Mutational analysis of a nanobody designed against an iron-sulfur cluster assembly accessory protein

The target was the iron-sulfur cluster assembly accessory protein from Hyphomicrobiales.

Target sequence: MNFTITPAAEKFVRLMLRADGGATSGFRLAVTPGGCSGLSADIAVLPAPSAGDAIVERNGVRFFLPAESRLLLDGVTIDFADTPAQTGLVFRDPKARSCSSHG

Starting nanobody, numbered sequentially along the chain: EVKLVESGGGLVQPGGSLRLSCAASGGIIGTLSMGWYRQTPGKQRDLVADIRYTGTIYYGDSVKGRFTISRDNTKNTVYLQMNSLKPEDTAVYYCARKAAIRRGGTFYIEDYWGQGTQVTVSS

This is the structural model for those sequences.
Amino acid sequence: MNFTITPAAEKFVRLMLRADGGATSGFRLAVTPGGCSGLSADIAVLPAPSAGDAIVERNGVRFFLPAESRLLLDGVTIDFADTPAQTGLVFRDPKARSCSSHG
Amino acid sequence: EVKLVESGGGLVQPGGSLRLSCAASGGIIGTLSMGWYRQTPGKQRDLVADIRYTGTIYYGDSVKGRFTISRDNTKNTVYLQMNSLKPEDTAVYYCARKAAIRRGGTFYIEDYWGQGTQVTVSS
Repeated sequence: MNFTITPAAEKFVRLMLRADGGATSGFRLAVTPGGCSGLSADIAVLPAPSAGDAIVERNGVRFFLPAESRLLLDGVTIDFADTPAQTGLVFRDPKARSCSSHG
Repeated sequence: EVKLVESGGGLVQPGGSLRLSCAASGGIIGTLSMGWYRQTPGKQRDLVADIRYTGTIYYGDSVKGRFTISRDNTKNTVYLQMNSLKPEDTAVYYCARKAAIRRGGTFYIEDYWGQGTQVTVSS
């Protein structure tokens, strides 16, 4: 799989790892198709990967990625919004479908 | 459990000032932002002021230059100094915090809100 992580997203992930992670811990991203806006994710800091996870390192940050997440993240940029309107991980996916404006 | 407690609201004449404070308690893994929102009946909560963990500050357009947000991280408290108050500032003011918490081994970014404090600006 091929994904990019922005400096803002890296900083958030490092904050979470520093706050709750041990030396072997990784940031687990369980990405699923979600809503009409594209991708959604459950995030966790875990001491070890779950069964079926791949371990991926970016800029010294350890990620644990389930099989579906690895497929969905291909070509995706992982960003982090840091504004009052939106705070959290943002998945910029050129494959994302658009839909009607209702939620 | 995270709890936010506001204080400092009340009744004030136009042109007056109030200072709101909000103390947080409970276990928080990491704070991403602290801020103030306000709401009038039948409307959504509007941003008043927000300070990010990086120190960046955002203000609502209608309060810029009149309101000042500040924080004291040692007391886990955020403040809102409200000057030159106008009748349109009348609202319930809510303290807000975005924080990371751990629930069942998973991290969540959660919004926490105080109970709200009434600010009334009236002649």

All structures and outcomes were computed predictions, with no laboratory measurement behind them.

Step 1 took the starting nanobody as the template and introduced Arg102His in CDR3, where the arginine formed a salt bridge with target Asp20. The predicted effect on binding was neutral, and the template was kept. His102 hydrogen bonded to the same aspartate, which may have compensated for the lost ion pair.

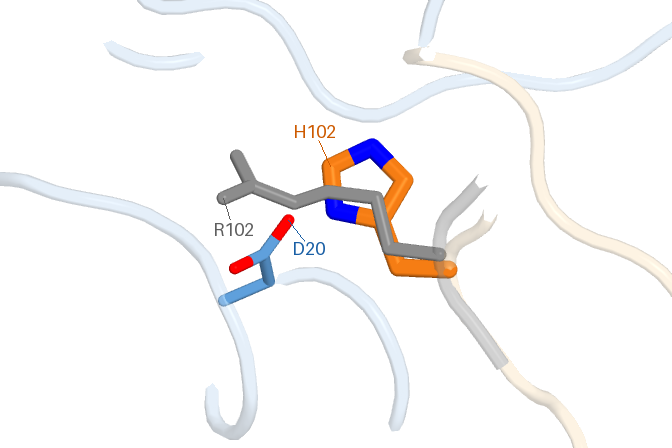
Arg102His beside target Asp20, with the old side chain in gray, the new one in orange and the target in blue. Dashes in these pictures mark polar contacts in a single prediction; a bond that most other predictions lack is treated as absent in the text.

Step 2 combined Thr54Glu in CDR2 with Phe107Glu in CDR3. Thr54 only grazed target Lys11 and Asp82, whereas Phe107 lay against target Met16, Asp20, Ile43 and Val45 and paired its backbone with that of Ile43. Modelled binding fell sharply, and both mutations were dropped. No reliable complex emerged. A carboxylate probably suited the largely nonpolar patch around position 107 poorly, although neither mutation was tested alone.

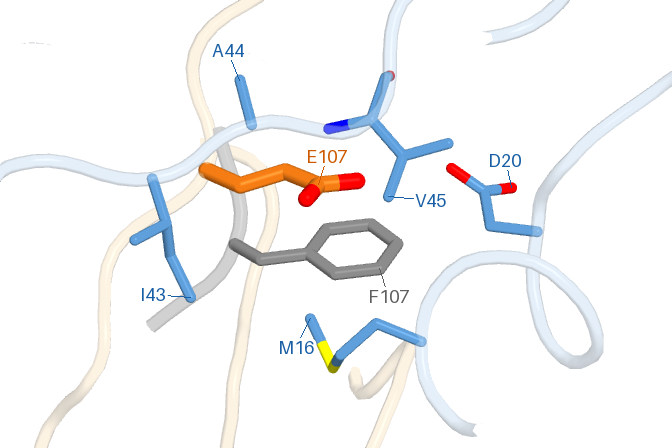
Phe107Glu with target Met16, Asp20, Ile43, Ala44 and Val45.

Step 3 made Thr54Val alone, at the edge of the interface near target Lys11 and Asp82. Binding was expected to decrease relative to the template, so threonine stayed. The variant could not be placed with confidence. Valine has nearly the shape of threonine, suggesting that a small polar group mattered beside these charged residues.

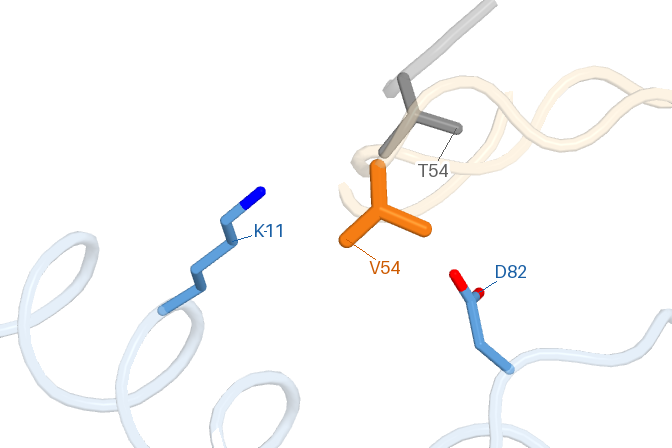
Thr54Val with target Lys11 and Asp82.

Step 4 paired Arg52Lys with Thr54Tyr in CDR2. Unlike the peripheral Thr54, Arg52 was closely engaged, forming a salt bridge with target Asp82 and hydrogen bonds to target Thr87 and the Thr83 backbone. Predicted affinity dropped steeply, and the template was unchanged. The binding mode was uncertain. Lysine may have failed to reproduce the hydrogen bonds of the guanidinium group, but the bulky tyrosine could also have contributed.

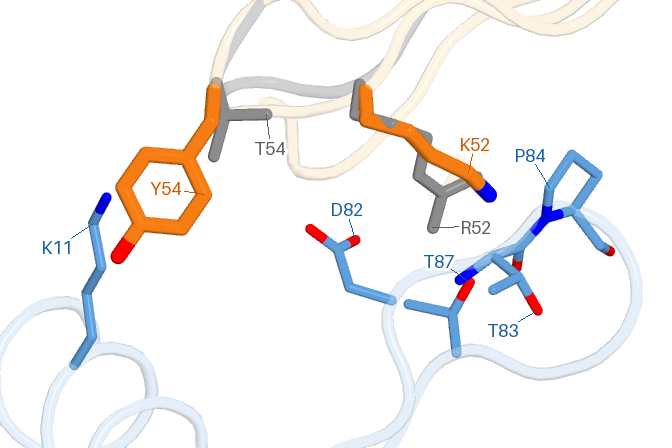
Arg52Lys and Thr54Tyr overlaid on the template's pose, with target Lys11, Asp82, Thr83, Pro84 and Thr87.

Step 5 introduced Ile29Trp in CDR1, where isoleucine touched Ala19 and Asp20 on a target helix. The computed effect on binding was favorable, and the variant became the template. Trp29 contacted only target Ala19, so the contacts did not explain the gain.

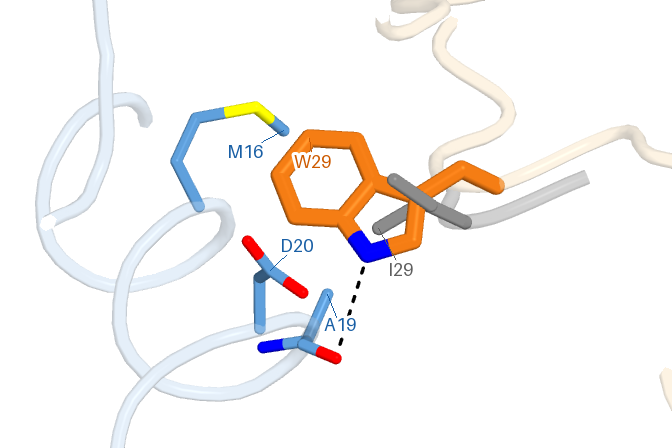
Ile29Trp with target Met16, Ala19 and Asp20.

Step 6 made Leu32Val in CDR1, shortening a side chain that rested on target Phe12 and Thr87. Modelled binding went down greatly, and leucine was retained. No dependable pose was obtained. The shorter, beta-branched valine presumably could not fill the space against the target's aromatic ring.

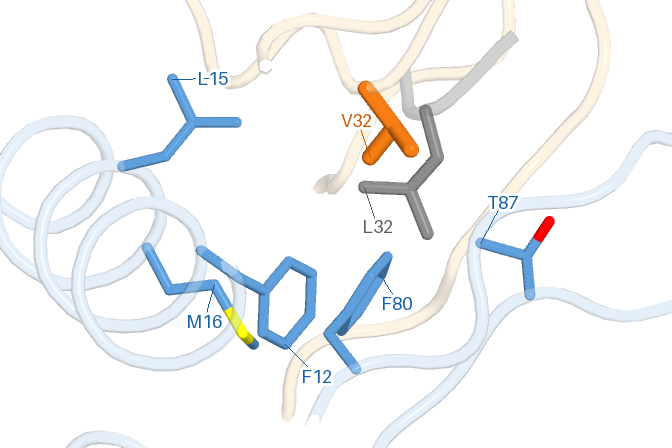
Leu32Val with target Phe12, Leu15, Met16, Phe80 and Thr87.

Step 7 combined Trp29Asn with Phe107Tyr. Trp29 touched target Ala19, and Phe107 lay across target Asp20, Ile43, Ala44 and Val45. Binding was expected to increase, and both mutations entered the template. Asn29 still touched target Ala19. Tyr107 preserved the packing and backbone pairing, added contact with target Met16 and hydrogen bonded to target Asp20. Its hydroxyl offered a plausible explanation, although the two mutations were not separated.

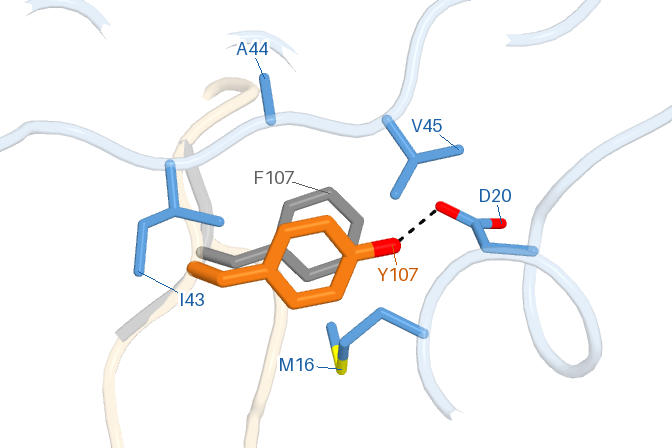
Phe107Tyr with target Met16, Asp20, Ile43, Ala44 and Val45.

Step 8 joined Asn29Arg, beside target Ala19, with Tyr58Ala in CDR2. Tyr58 covered target Thr83 and Pro84 and hydrogen bonded to the backbone of target Asp82. Predicted affinity fell markedly, and neither mutation was kept. The complex was poorly defined. Removal of the ring was a likely cause, though an effect of the arginine could not be excluded.

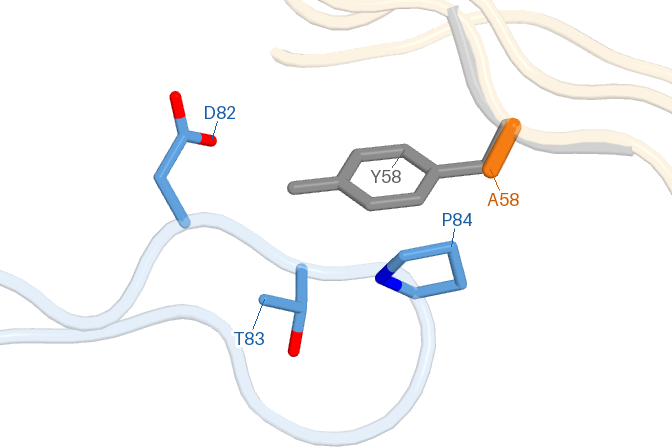
Tyr58Ala overlaid on the template's pose, with target Asp82, Thr83 and Pro84.

Step 9 made Tyr58Asn alone, replacing the same ring over target Thr83 and Pro84. The prediction for binding was strongly unfavorable, and tyrosine stayed. There was no reliable pose. Asparagine can form hydrogen bonds, but probably lacked the reach and flat surface needed here.

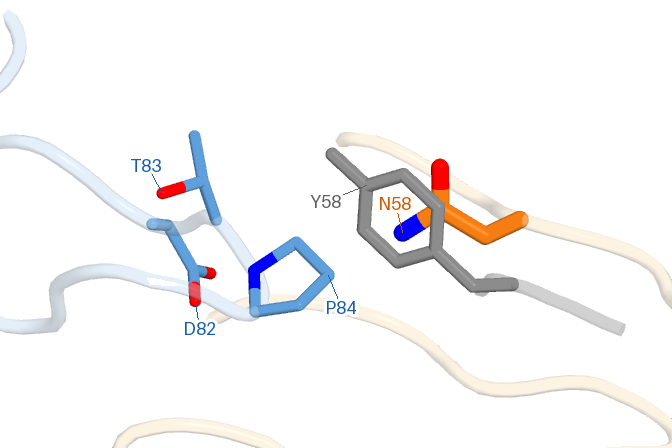
Tyr58Asn with target Asp82, Thr83 and Pro84.

Step 10 introduced Arg52Tyr at the residue that engaged target Asp82, Thr83 and Thr87. Computed binding declined sharply, and the mutation was discarded. Tyr52 kept the hydrogen bonds to target Thr83 and Thr87 but not the salt bridge. Binder Tyr53 gained contacts, while binder Asp50, Thr106 and Tyr107 lost some. Hydrogen bonding apparently could not substitute for the charge pairing.

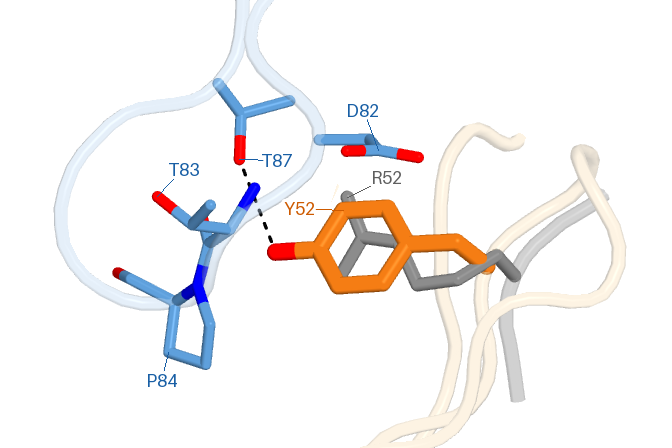
Arg52Tyr with target Asp82, Thr83, Pro84 and Thr87.

Step 11 combined Arg52His, at the salt bridge to target Asp82, with Tyr53Phe in CDR2. Tyr53 touched target Leu15 and hydrogen bonded to the backbone of target Phe12. Binding was expected to decrease, and the template stood. Phe53 lost that bond but packed among target Lys11, Phe12, Leu15 and Phe80. His52 hydrogen bonded to target Asp82, without the salt bridge or the arginine's other hydrogen bonds. The added packing seemingly did not offset the combined polar losses.

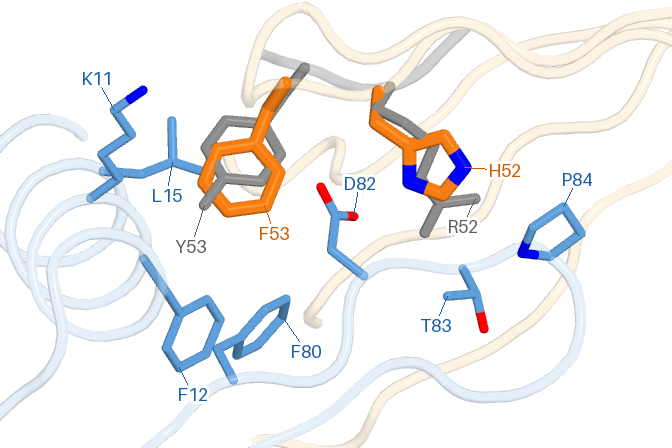
Arg52His and Tyr53Phe with target Lys11, Phe12, Leu15, Phe80, Asp82, Thr83 and Pro84.

Step 12 made Asn29Val, where asparagine touched target Ala19. Predicted affinity stayed about the same, and asparagine remained. Val29 touched target Met16 instead, perhaps exchanging one modest helix contact for another.

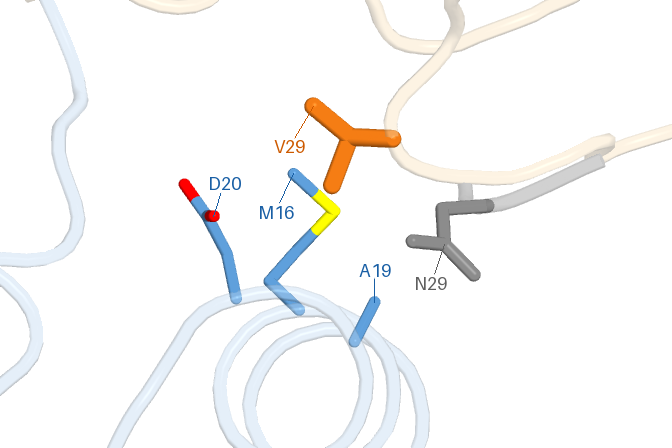
Asn29Val with target Met16, Ala19 and Asp20.

Step 13 introduced Asp50Tyr in CDR2, where aspartate sat against target Pro84. The modelled effect on binding was highly unfavorable, and the mutation was rejected. The binder's placement was uncertain. A large ring may have crowded the proline, which was already flanked by binder Leu47 and Tyr58.

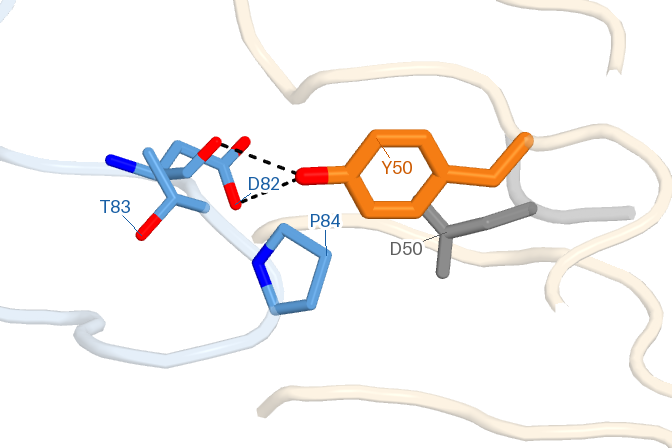
Asp50Tyr with target Asp82, Thr83 and Pro84.

Step 14 paired Asp50Met, next to target Pro84, with Tyr107Asn, at the ring spanning target Met16, Asp20 and the Ile43 to Val45 strand. Predicted binding went down steeply, leaving the template unchanged. No trustworthy complex resulted. Crowding at position 50, lost aromatic packing at position 107, or both could have been responsible.

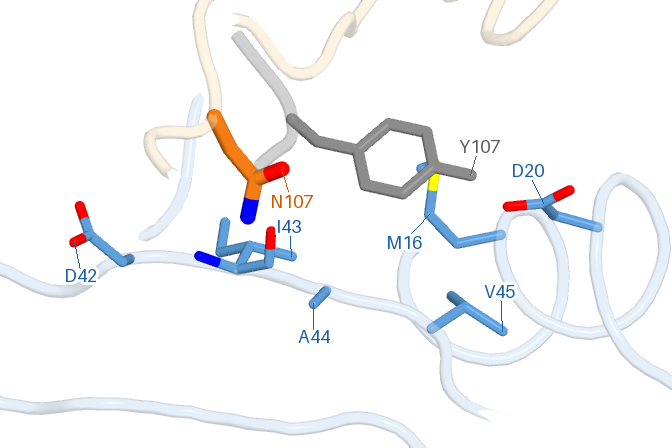
Tyr107Asn overlaid on the template's pose, with target Met16, Asp20 and Asp42 to Val45.

Step 15 made Arg52Ser, truncating the side chain that reached target Asp82, Thr83 and Thr87. Binding was expected to fall far below that of the template, so arginine stayed. Ser52 contacted only target Asp82, with a hydrogen bond in place of the salt bridge. As with tyrosine, the result suggested a need for the arginine's charge, and here reach was lost as well.

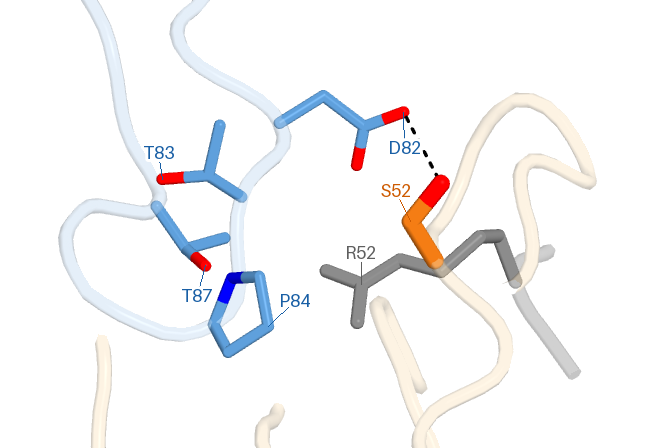
Arg52Ser with target Asp82, Thr83, Pro84 and Thr87.

Step 16 introduced Gly30Ala in CDR1, where glycine scarcely reached target Ala19. Predicted affinity went up, and the variant became the template. Ala30 packed against target Leu15, while binder Asn29 lost contact with target Ala19. The methyl group probably added hydrophobic contact and may also have steadied the loop.

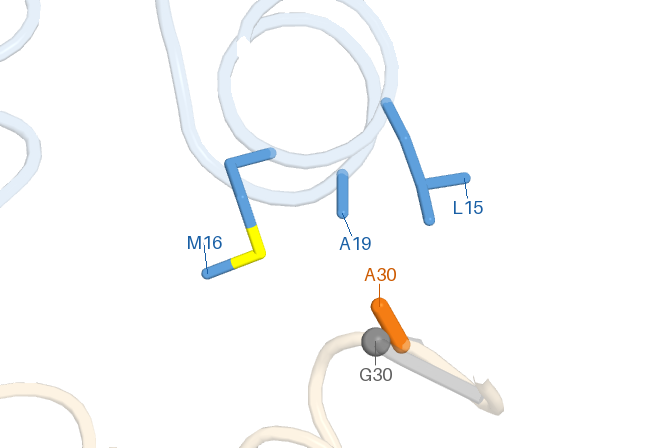
Gly30Ala with target Leu15, Met16 and Ala19.

Step 17 combined Ala30Val, at the contact with target Leu15, and Arg52Ser, at the salt bridge with target Asp82. The computed effect on binding was unfavorable, and neither was adopted. Val30 touched target Leu15 and Met16, while Ser52 made only a hydrogen bond to target Asp82. The decline was milder than for Arg52Ser alone, hinting at compensation by valine, although the templates differed.

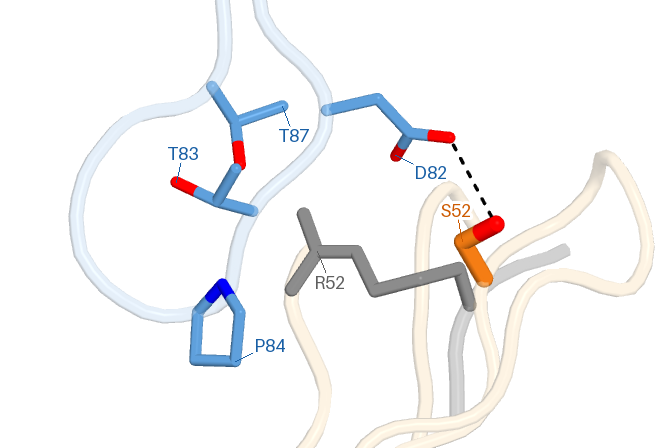
Arg52Ser in the double variant, with target Asp82, Thr83, Pro84 and Thr87.

Step 18 made Tyr58Lys, where tyrosine lay on target Thr83 and Pro84 and bonded to the Asp82 backbone. Modelled binding dropped greatly, and tyrosine was retained. Lys58 made no persistent contact, and binder Leu47 and Asp50 both lost target Pro84. A flexible, charged chain apparently could not hold this target loop as the ring had.

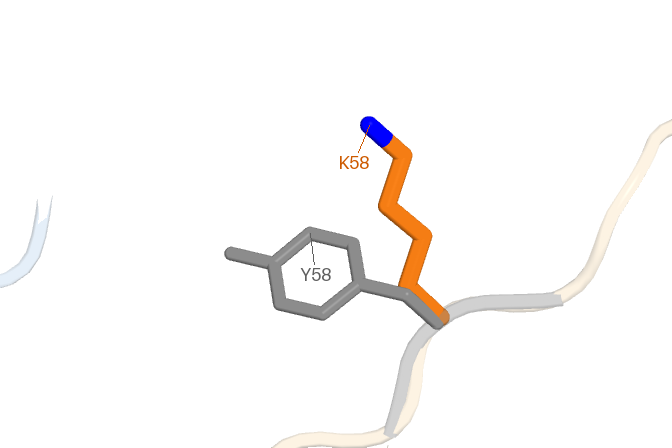
Tyr58Lys with the template overlaid on the variant's pose and no target residue near enough to draw.

The best design came from step 16. It carried Ile29Asn, Gly30Ala and Phe107Tyr relative to the start, and was predicted to bind far better, through a confidently modelled interface.

Final sequence: EVKLVESGGGLVQPGGSLRLSCAASGGINATLSMGWYRQTPGKQRDLVADIRYTGTIYYGDSVKGRFTISRDNTKNTVYLQMNSLKPEDTAVYYCARKAAIRRGGTYYIEDYWGQGTQVTVSS

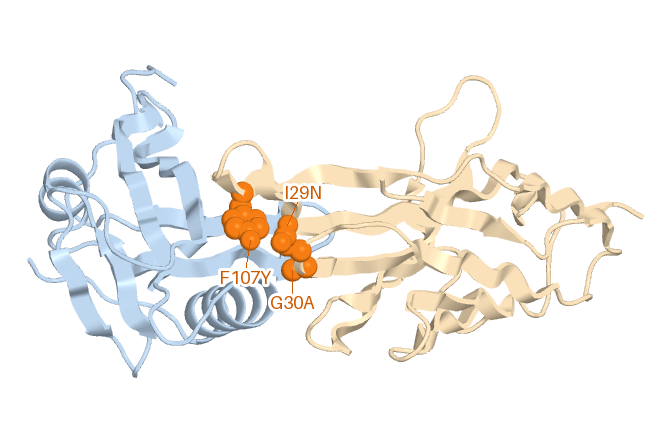
The final complex, with the target in pale blue, the binder in pale orange and side chains differing from the start as orange spheres.

Overall, the predictions favored a binder with Arg52 paired to target Asp82, Tyr58 over target Thr83 and Pro84, and Leu32 against target Phe12. They also favored an aromatic residue at binder position 107, where tyrosine could bond to target Asp20, although that position changed only in double variants. Alanine was preferred to glycine at binder position 30, facing target Leu15, while positions 29 and 102 tolerated some variation. The predictions argued against replacing binder Arg52 or Tyr58, shortening Leu32, placing a bulky ring at position 50, or exchanging the small polar Thr54 for a nonpolar residue.